Antibody variants against valyl-tRNA synthetase

The target is a protein from Alphaproteobacteria listed as valyl-tRNA synthetase, and the sequence may be just one domain of it. The site combines a group of strands and their loops with one face of a helix. The binder is an antibody Fv with a heavy chain (HC) and a light chain (LC).

Target sequence: MDVTPLIPEGRQVVESYGGSRFRVTGTIYESSILVFPDRTLAWPVTTFEQIDAESLAAFHAEGMPPVDILLIGCGRQMRFIPADLRAALRAHGIVIDAMDTGAACRTYNVLMSEDRRVAAALIAVE

Starting design: VH: QVQLQESGPGLVKPSQTLSLTCSFSGFSLSDDDFELGWIRQPSGKGLEWLAHIDFNDDKDYNPSLKSRLTISKDTSKNQVSLKITSVTAADTAVYFCARNNQLTRSWTSWGQGTLVTVSS VL: DIQMTQSTSSLSASVGDRVTITCRASQSVNLMLNWYQQKPGKAVKLLIYWAVDLQSGVPSRFSGSGSGTDYTLTISSLQQEDFATYFCQQVFKLPLTFGQGTKLEIK

Computed backbone of the complex, before any changes:
Amino acid sequence: MDVTPLIPEGRQVVESYGGSRFRVTGTIYESSILVFPDRTLAWPVTTFEQIDAESLAAFHAEGMPPVDILLIGCGRQMRFIPADLRAALRAHGIVIDAMDTGAACRTYNVLMSEDRRVAAALIAVE
Amino acid sequence: QVQLQESGPGLVKPSQTLSLTCSFSGFSLSDDDFELGWIRQPSGKGLEWLAHIDFNDDKDYNPSLKSRLTISKDTSKNQVSLKITSVTAADTAVYFCARNNQLTRSWTSWGQGTLVTVSS
Amino acid sequence: DIQMTQSTSSLSASVGDRVTITCRASQSVNLMLNWYQQKPGKAVKLLIYWAVDLQSGVPSRFSGSGSGTDYTLTISSLQQEDFATYFCQQVFKLPLTFGQGTKLEIK
């Protein structure tokens, strides 16, 4: 990486996306992913239509970092999050912001560099 | 050491196609966090982003010019090319090749630029 | 398109002065703003990315600040080699757009 972000040590940084892959803090994931400040998990979701409250439950699960803002990387294009899904996450204090996957990766890194309580759910793109 | 070098025709007549090539070294476009793009600057004016292409052959174009632009790469030759069709005097500019990281969108390395003049 | 405006097109200052250059976006760019230095006959140089982060190898007298729509590049103690034109660029939304530039002339 020819630019070093000012992100706290131990925090997850998305380093690349595309080709159905992500690189996060040196680790390659060949699937969609859930990114938390301290860890990254493989996510079995492959399409926007598969996203539901259960597939996002990790963001408010016991033992996980607190999250104020959840970025949804919808794939190649922004998609609209259904109102009931927004309400389900709002009930746990989480505001959803949806965008294309590339925009979500970039926004996650910027907000993390500002030490915000942000996480991301990212659908892989070809 | 990262190096980028633009190559172009210098002079192009109106209505012709302008072809530009960027040759680079010191990195590989197969590295999955880099992309190369083109930015131009008309004399005495500001910078205008034209297009970029990444390791995965994903392309973005300035929508005001998209119908006239084609960006491509040849990874085996370490080259990225830009074509601009149907040029006019408004396309007279210095053309820069630059390297960007897809995540920071910071254009960290630039060539010195090549002047292209569109004149009859 | 997000329009970037640098209200000052030309600025004169002396070696040792503190200089500020401003940039305003037509809508919020969420810190996704870069600053570049351009000298005649030379490659453009990235100074600051993400509004505040200093690029490796750039002298510490350069700093960036701002948020939302209003951003500032500061040179804390102007040096002779800082004579150049400075551009801001937003990288939040396509098309990526630049300010028109501020030419800094050293008296």

All structures and outcomes here are computed predictions, not laboratory measurements. Numbering runs sequentially along each chain, without an antibody scheme. Binder residues carry HC or LC, and unlabelled residues are the target's.

In the starting design, the HC loops cover the stretch from Val14 to Arg23 and reach Arg106 on the helix. The LC lies along that helix, around Val110, and both chains also touch the target's N-terminal segment. Each step makes one edit to the working design, the best variant so far, and is judged against it.

Step 1 is HC Q102E, which gives a large loss in predicted affinity. HC Gln102, in CDR-H3, rests against Tyr17 and hydrogen-bonds to its backbone. With glutamate, the complex cannot be modelled with confidence. Glutamate has nearly the same shape but is charged and lacks the amide hydrogens, so a plausible reading is that this spot needs a neutral hydrogen-bond donor.

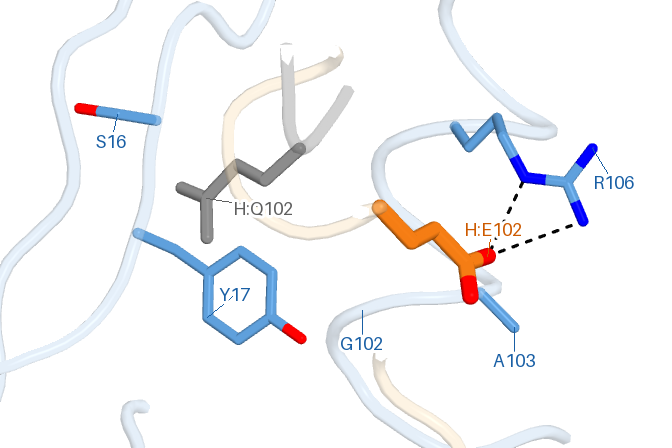
HC Q102E near Ser16, Tyr17 and Arg106, with the old side chain gray, the new one orange and target residues blue. Dashes in these pictures mark polar contacts in a single prediction; some don't hold up in repeat predictions, and the text doesn't count them.

Step 2, HC F55L, is predicted to be highly detrimental to binding. The ring of HC Phe55, in CDR-H2, lies against Tyr17 and Gly18, and the leucine variant has no reliable placement on the target. Glycine leaves the backbone exposed, and a flat ring probably covers that surface better than a smaller, branched side chain.

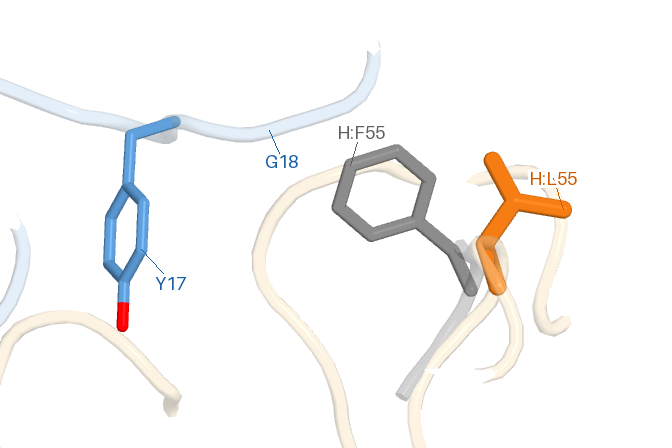
HC F55L beside Tyr17 and Gly18, with the variant laid onto the earlier design's pose.

Step 3 is HC N101H, and the expectation is that it greatly weakens binding. HC Asn101, in CDR-H3, only grazes Met1 and Asp2, yet histidine leaves the binding arrangement uncertain. Such faint contacts do not explain the result. The bulkier ring may disturb the loop that presents HC Gln102 and HC Leu103.

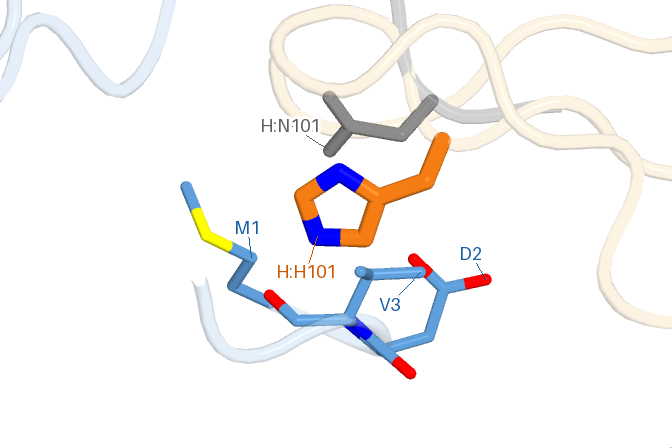
HC N101H near Met1, Asp2 and Val3, overlaid on the earlier design's pose.

In step 4, the model suggests that HC D32M leaves affinity much higher than before. HC Asp32, in CDR-H1, hydrogen-bonds to Ser16 and forms salt bridges with Arg21 and Arg23. Methionine gives up those polar bonds and instead nestles against Ser16, Arg21, Phe22 and Arg23. Elsewhere, LC Tyr49 loses its contact with Val3.

Exposed salt bridges often contribute little, because water solvates the separate charges well. A flexible nonpolar side chain may gain more by covering Phe22 and the hydrocarbon stems of the arginines. HC D32M joins the working design.

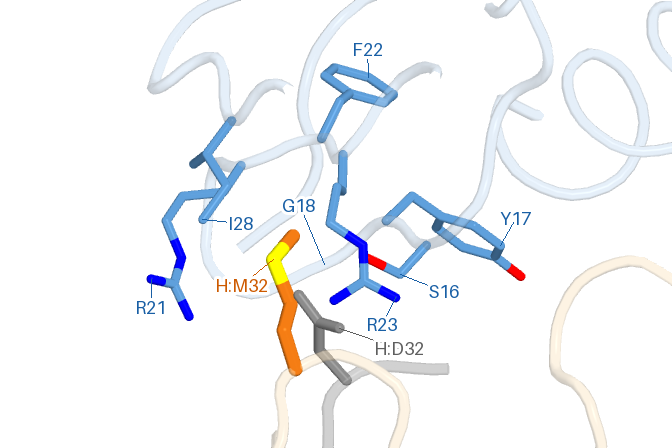
HC D32M among Ser16, Arg21, Phe22, Arg23 and Ile28.

Step 5, LC L31I, brings a steep drop in predicted affinity. HC Met32 is now in place, and LC Leu31, in CDR-L1, leans on Val110 and Glu114 of the helix. The isoleucine variant yields no trustworthy complex. The two residues are isomers, so shape is the likely issue: branching next to the backbone may spoil the fit or strain the loop.

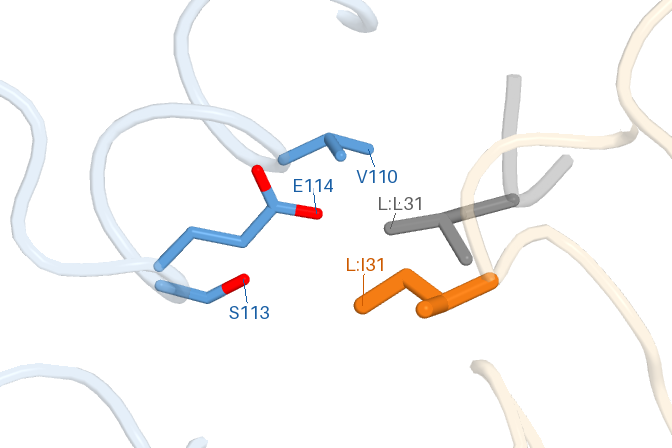
LC L31I beside Val110, Ser113 and Glu114.

Step 6, HC L103Y, is computed to be very harmful to binding. HC Leu103, in CDR-H3, sits where strand meets helix, touching Val14, Glu15 and Tyr17 on one side and Cys105 and Arg106 on the other. With tyrosine, no dependable pose emerges. A long, rigid aromatic group is probably too much for this space.

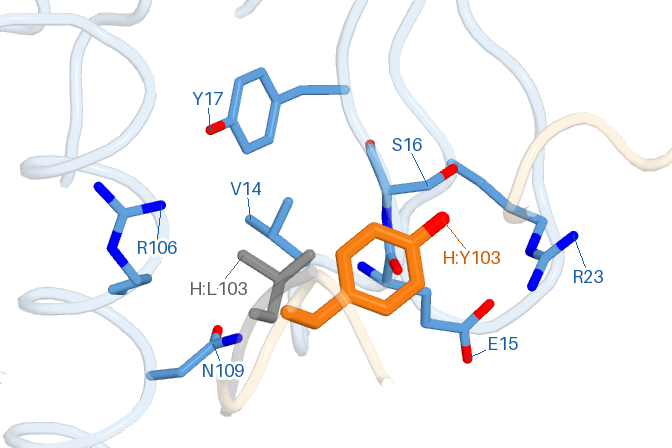
HC L103Y near Val14, Glu15, Tyr17 and Arg106, overlaid on the earlier design's pose.

Step 7 is HC W107F, which is expected to strengthen binding. Neither tryptophan nor phenylalanine keeps a steady contact with the target from this CDR-H3 position, so the contacts offer no explanation. The smaller ring might help the loop settle within the antibody. The edit is carried forward alongside HC D32M.

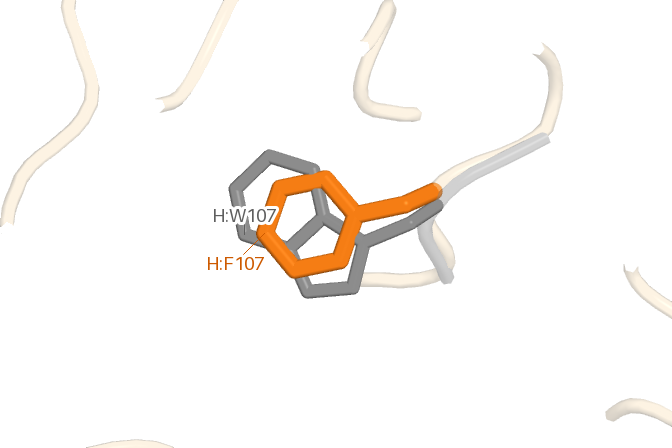
HC W107F, with no target residue close enough to be drawn.

In step 8, LC D53K leaves modelled affinity higher than before. In the working design, LC Asp53 of CDR-L2 only brushes Ser113, whereas lysine hydrogen-bonds to that residue's backbone. Lysine is longer and can donate a hydrogen bond to a carbonyl, which aspartate cannot. Its charge may also suit the neighbouring Glu114. This edit also enters the working design.

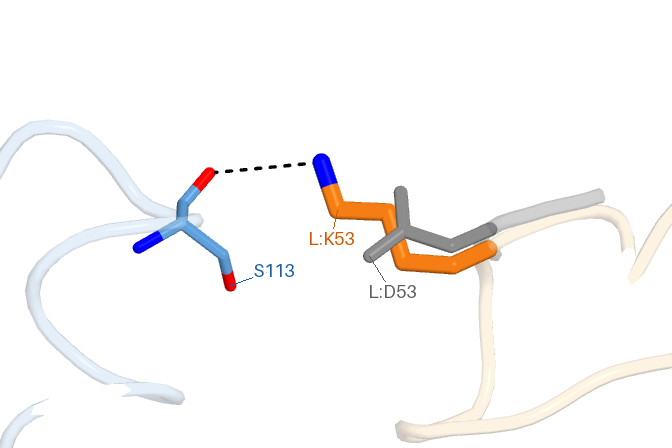
LC D53K beside Ser113.

Step 9, LC M32Y, produces a large loss in predicted affinity. LC Met32, in CDR-L1, lies across Arg106, Thr107 and Val110. Tyrosine still touches Val110 and forms a hydrogen bond to Thr107, but no longer rests on Arg106. In addition, LC Leu31 leaves Val110, LC Lys53 loses its bond to Ser113, and HC Met32 loses a contact it has by now made with Ile28. The ring seems to shift the wider interface, at a cost the new hydrogen bond does not repay.

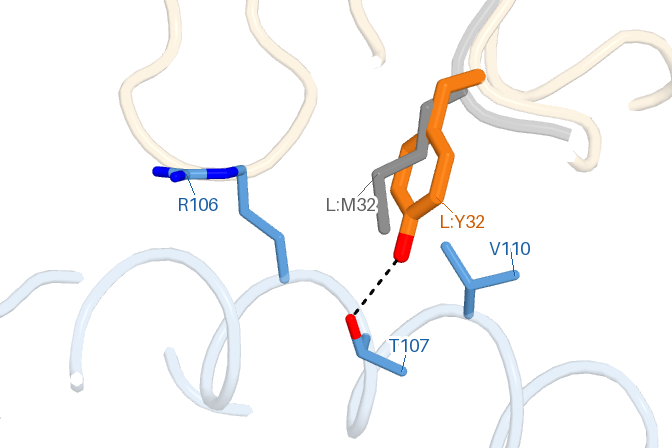
LC M32Y beside Arg106, Thr107 and Val110.

Step 10 is HC L103F, and for binding it is predicted to be strongly detrimental. Phenylalanine keeps leucine's contact with Glu15 and picks up Pro5, but loses Val14, Tyr17, Cys105 and Arg106. Since tyrosine also fares badly here, the trouble is probably the ring itself and not just tyrosine's hydroxyl.

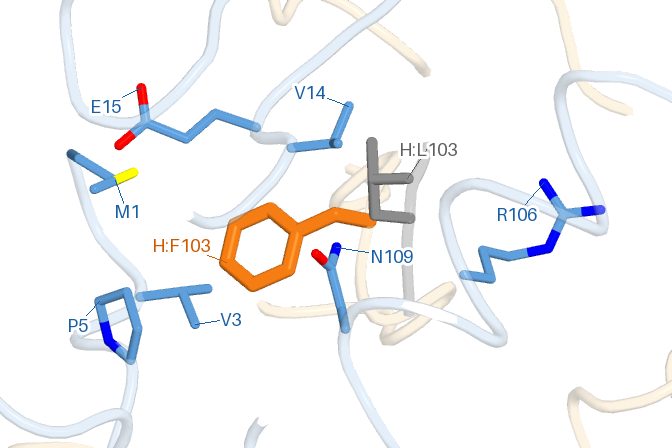
HC L103F with Pro5, Val14, Glu15 and Arg106.

Step 11 is HC R105K, and the prediction is that it weakens binding. HC Arg105, in CDR-H3, lies against the target's Arg106 despite their like charges, while lysine hardly reaches it. A backbone hydrogen bond from LC Val91 to Arg106 appears, but the bond between LC Lys53 and Ser113 goes. The flat guanidinium groups of two arginines can stack, which may be what lysine fails to reproduce.

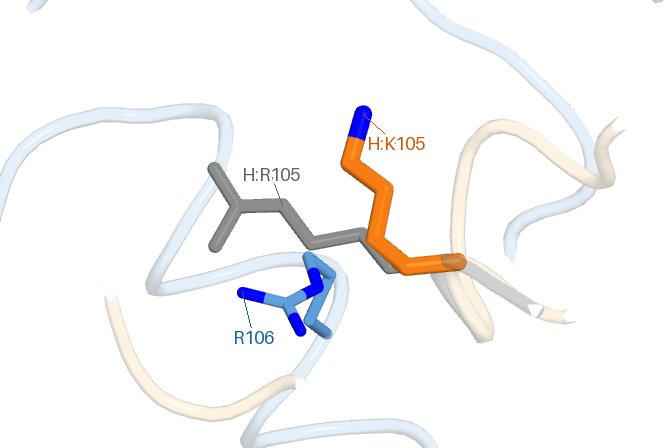
HC R105K beside the target's Arg106.

In step 12, the model suggests that HC L103M leaves affinity about where it was. Methionine retains the contacts with Val14, Glu15, Tyr17 and Cys105, though not Arg106. Set beside the aromatic variants, this implies that the space accepts a nonpolar chain of roughly leucine's size that can bend to fit. The working design keeps leucine.

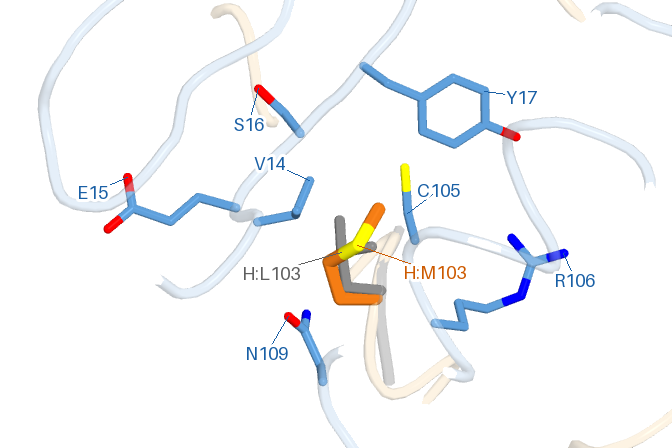
HC L103M among Val14, Glu15, Tyr17, Cys105 and Arg106.

Step 13, HC D33Y, gives a loss in predicted affinity. HC Asp33, in CDR-H1, sits against Arg23 and forms a salt bridge with it. Tyrosine touches Val3, Glu15 and Arg23 and hydrogen-bonds to the latter two. Next door, HC Met32 gains Tyr17 but parts from Arg23 and Ile28. The added contacts apparently cannot make up for the missing charge pair and the disturbed neighbour.

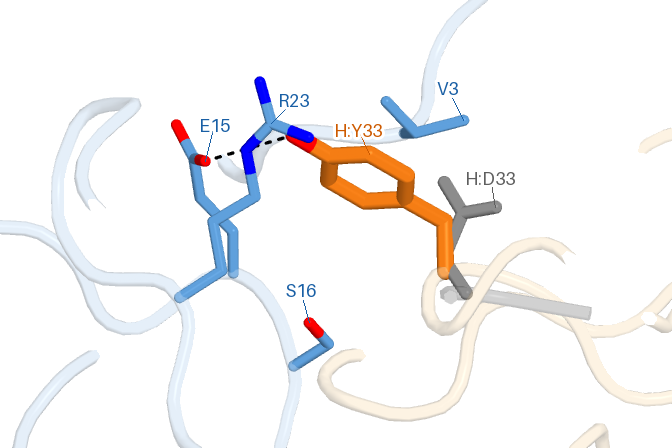
HC D33Y with Val3, Glu15, Ser16 and Arg23.

Step 14, HC D33L, is computed to be detrimental to binding. Leucine touches Glu15 in place of Arg23. HC Asn101 gains a hydrogen bond to the Val3 backbone, while HC Met32 loses Phe22 and Ile28. Both replacements of HC Asp33 thus remove the salt bridge and alter the methionine's contacts, suggesting that this aspartate helps hold the loop in position.

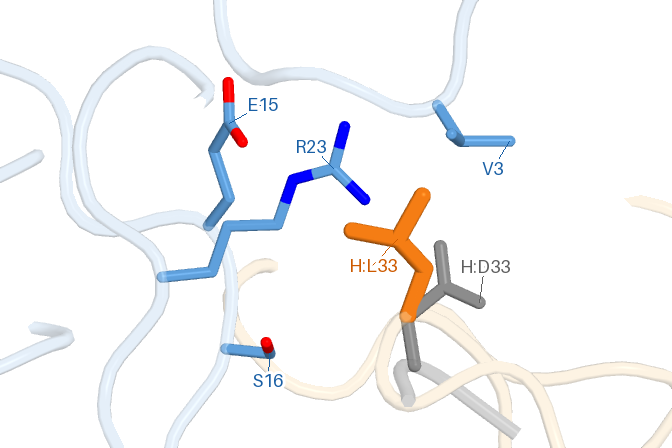
HC D33L with Val3, Glu15, Ser16 and Arg23.

Step 15 is HC R105G, which is expected to weaken binding sharply. Glycine removes the side chain that lies against Arg106, and the antibody can no longer be placed with confidence. If charge repulsion dominated here, removing it should help. With lysine also falling short, the arginine's packing seems to matter more, and glycine may loosen the loop as well.

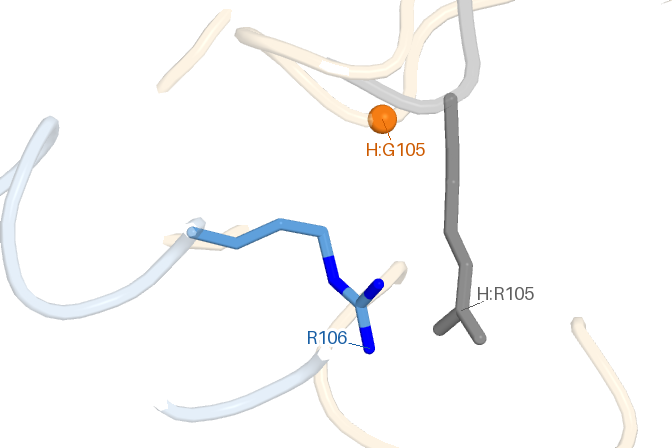
HC R105G beside the target's Arg106.

The best design overall carries HC D32M, HC W107F and LC D53K. Its predicted binding is far better than that of the starting design, and its interface is modelled with confidence.

Final design: VH: QVQLQESGPGLVKPSQTLSLTCSFSGFSLSDMDFELGWIRQPSGKGLEWLAHIDFNDDKDYNPSLKSRLTISKDTSKNQVSLKITSVTAADTAVYFCARNNQLTRSFTSWGQGTLVTVSS VL: DIQMTQSTSSLSASVGDRVTITCRASQSVNLMLNWYQQKPGKAVKLLIYWAVKLQSGVPSRFSGSGSGTDYTLTISSLQQEDFATYFCQQVFKLPLTFGQGTKLEIK

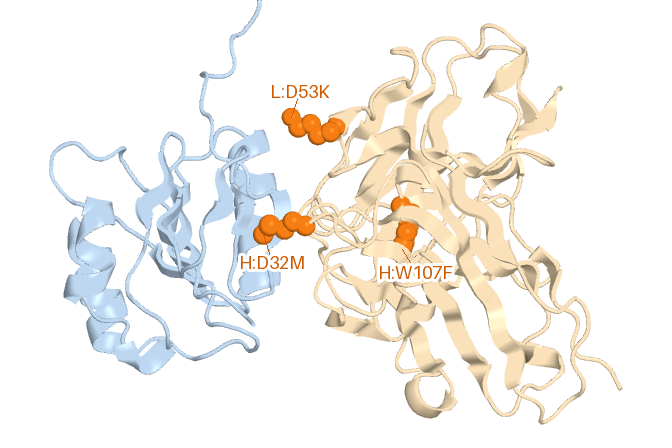
The whole final complex, with the target pale blue, the binder pale orange and the side chains that differ from the start as orange spheres.

On the strand side of this target, the predictions favor a flexible nonpolar side chain at HC 32, lying over Arg21, Phe22, Arg23 and Ile28, next to an aspartate at HC 33 that pairs with Arg23. Around Tyr17 they favor an aromatic ring at HC 55 and a neutral amide at HC 102. Between strand and helix, HC 103 does best with leucine or methionine. HC Asn56 and HC Asp58 add polar links to Glu126 and Arg76, though no edit tests them.

Along the helix, the predictions favor arginine at HC 105, leucine at LC 31, methionine at LC 32 and a lysine at LC 53 that reaches the Ser113 backbone, with the untested LC Trp50 lying alongside. Away from the main contacts, they prefer phenylalanine to tryptophan at HC 107 and asparagine to histidine at HC 101. They argue against aromatic rings at HC 103, tyrosine at LC 32 and giving up the salt bridge at HC 33. They also caution against trusting conservative swaps, since glutamine to glutamate, leucine to isoleucine and arginine to lysine each lower predicted affinity where tried.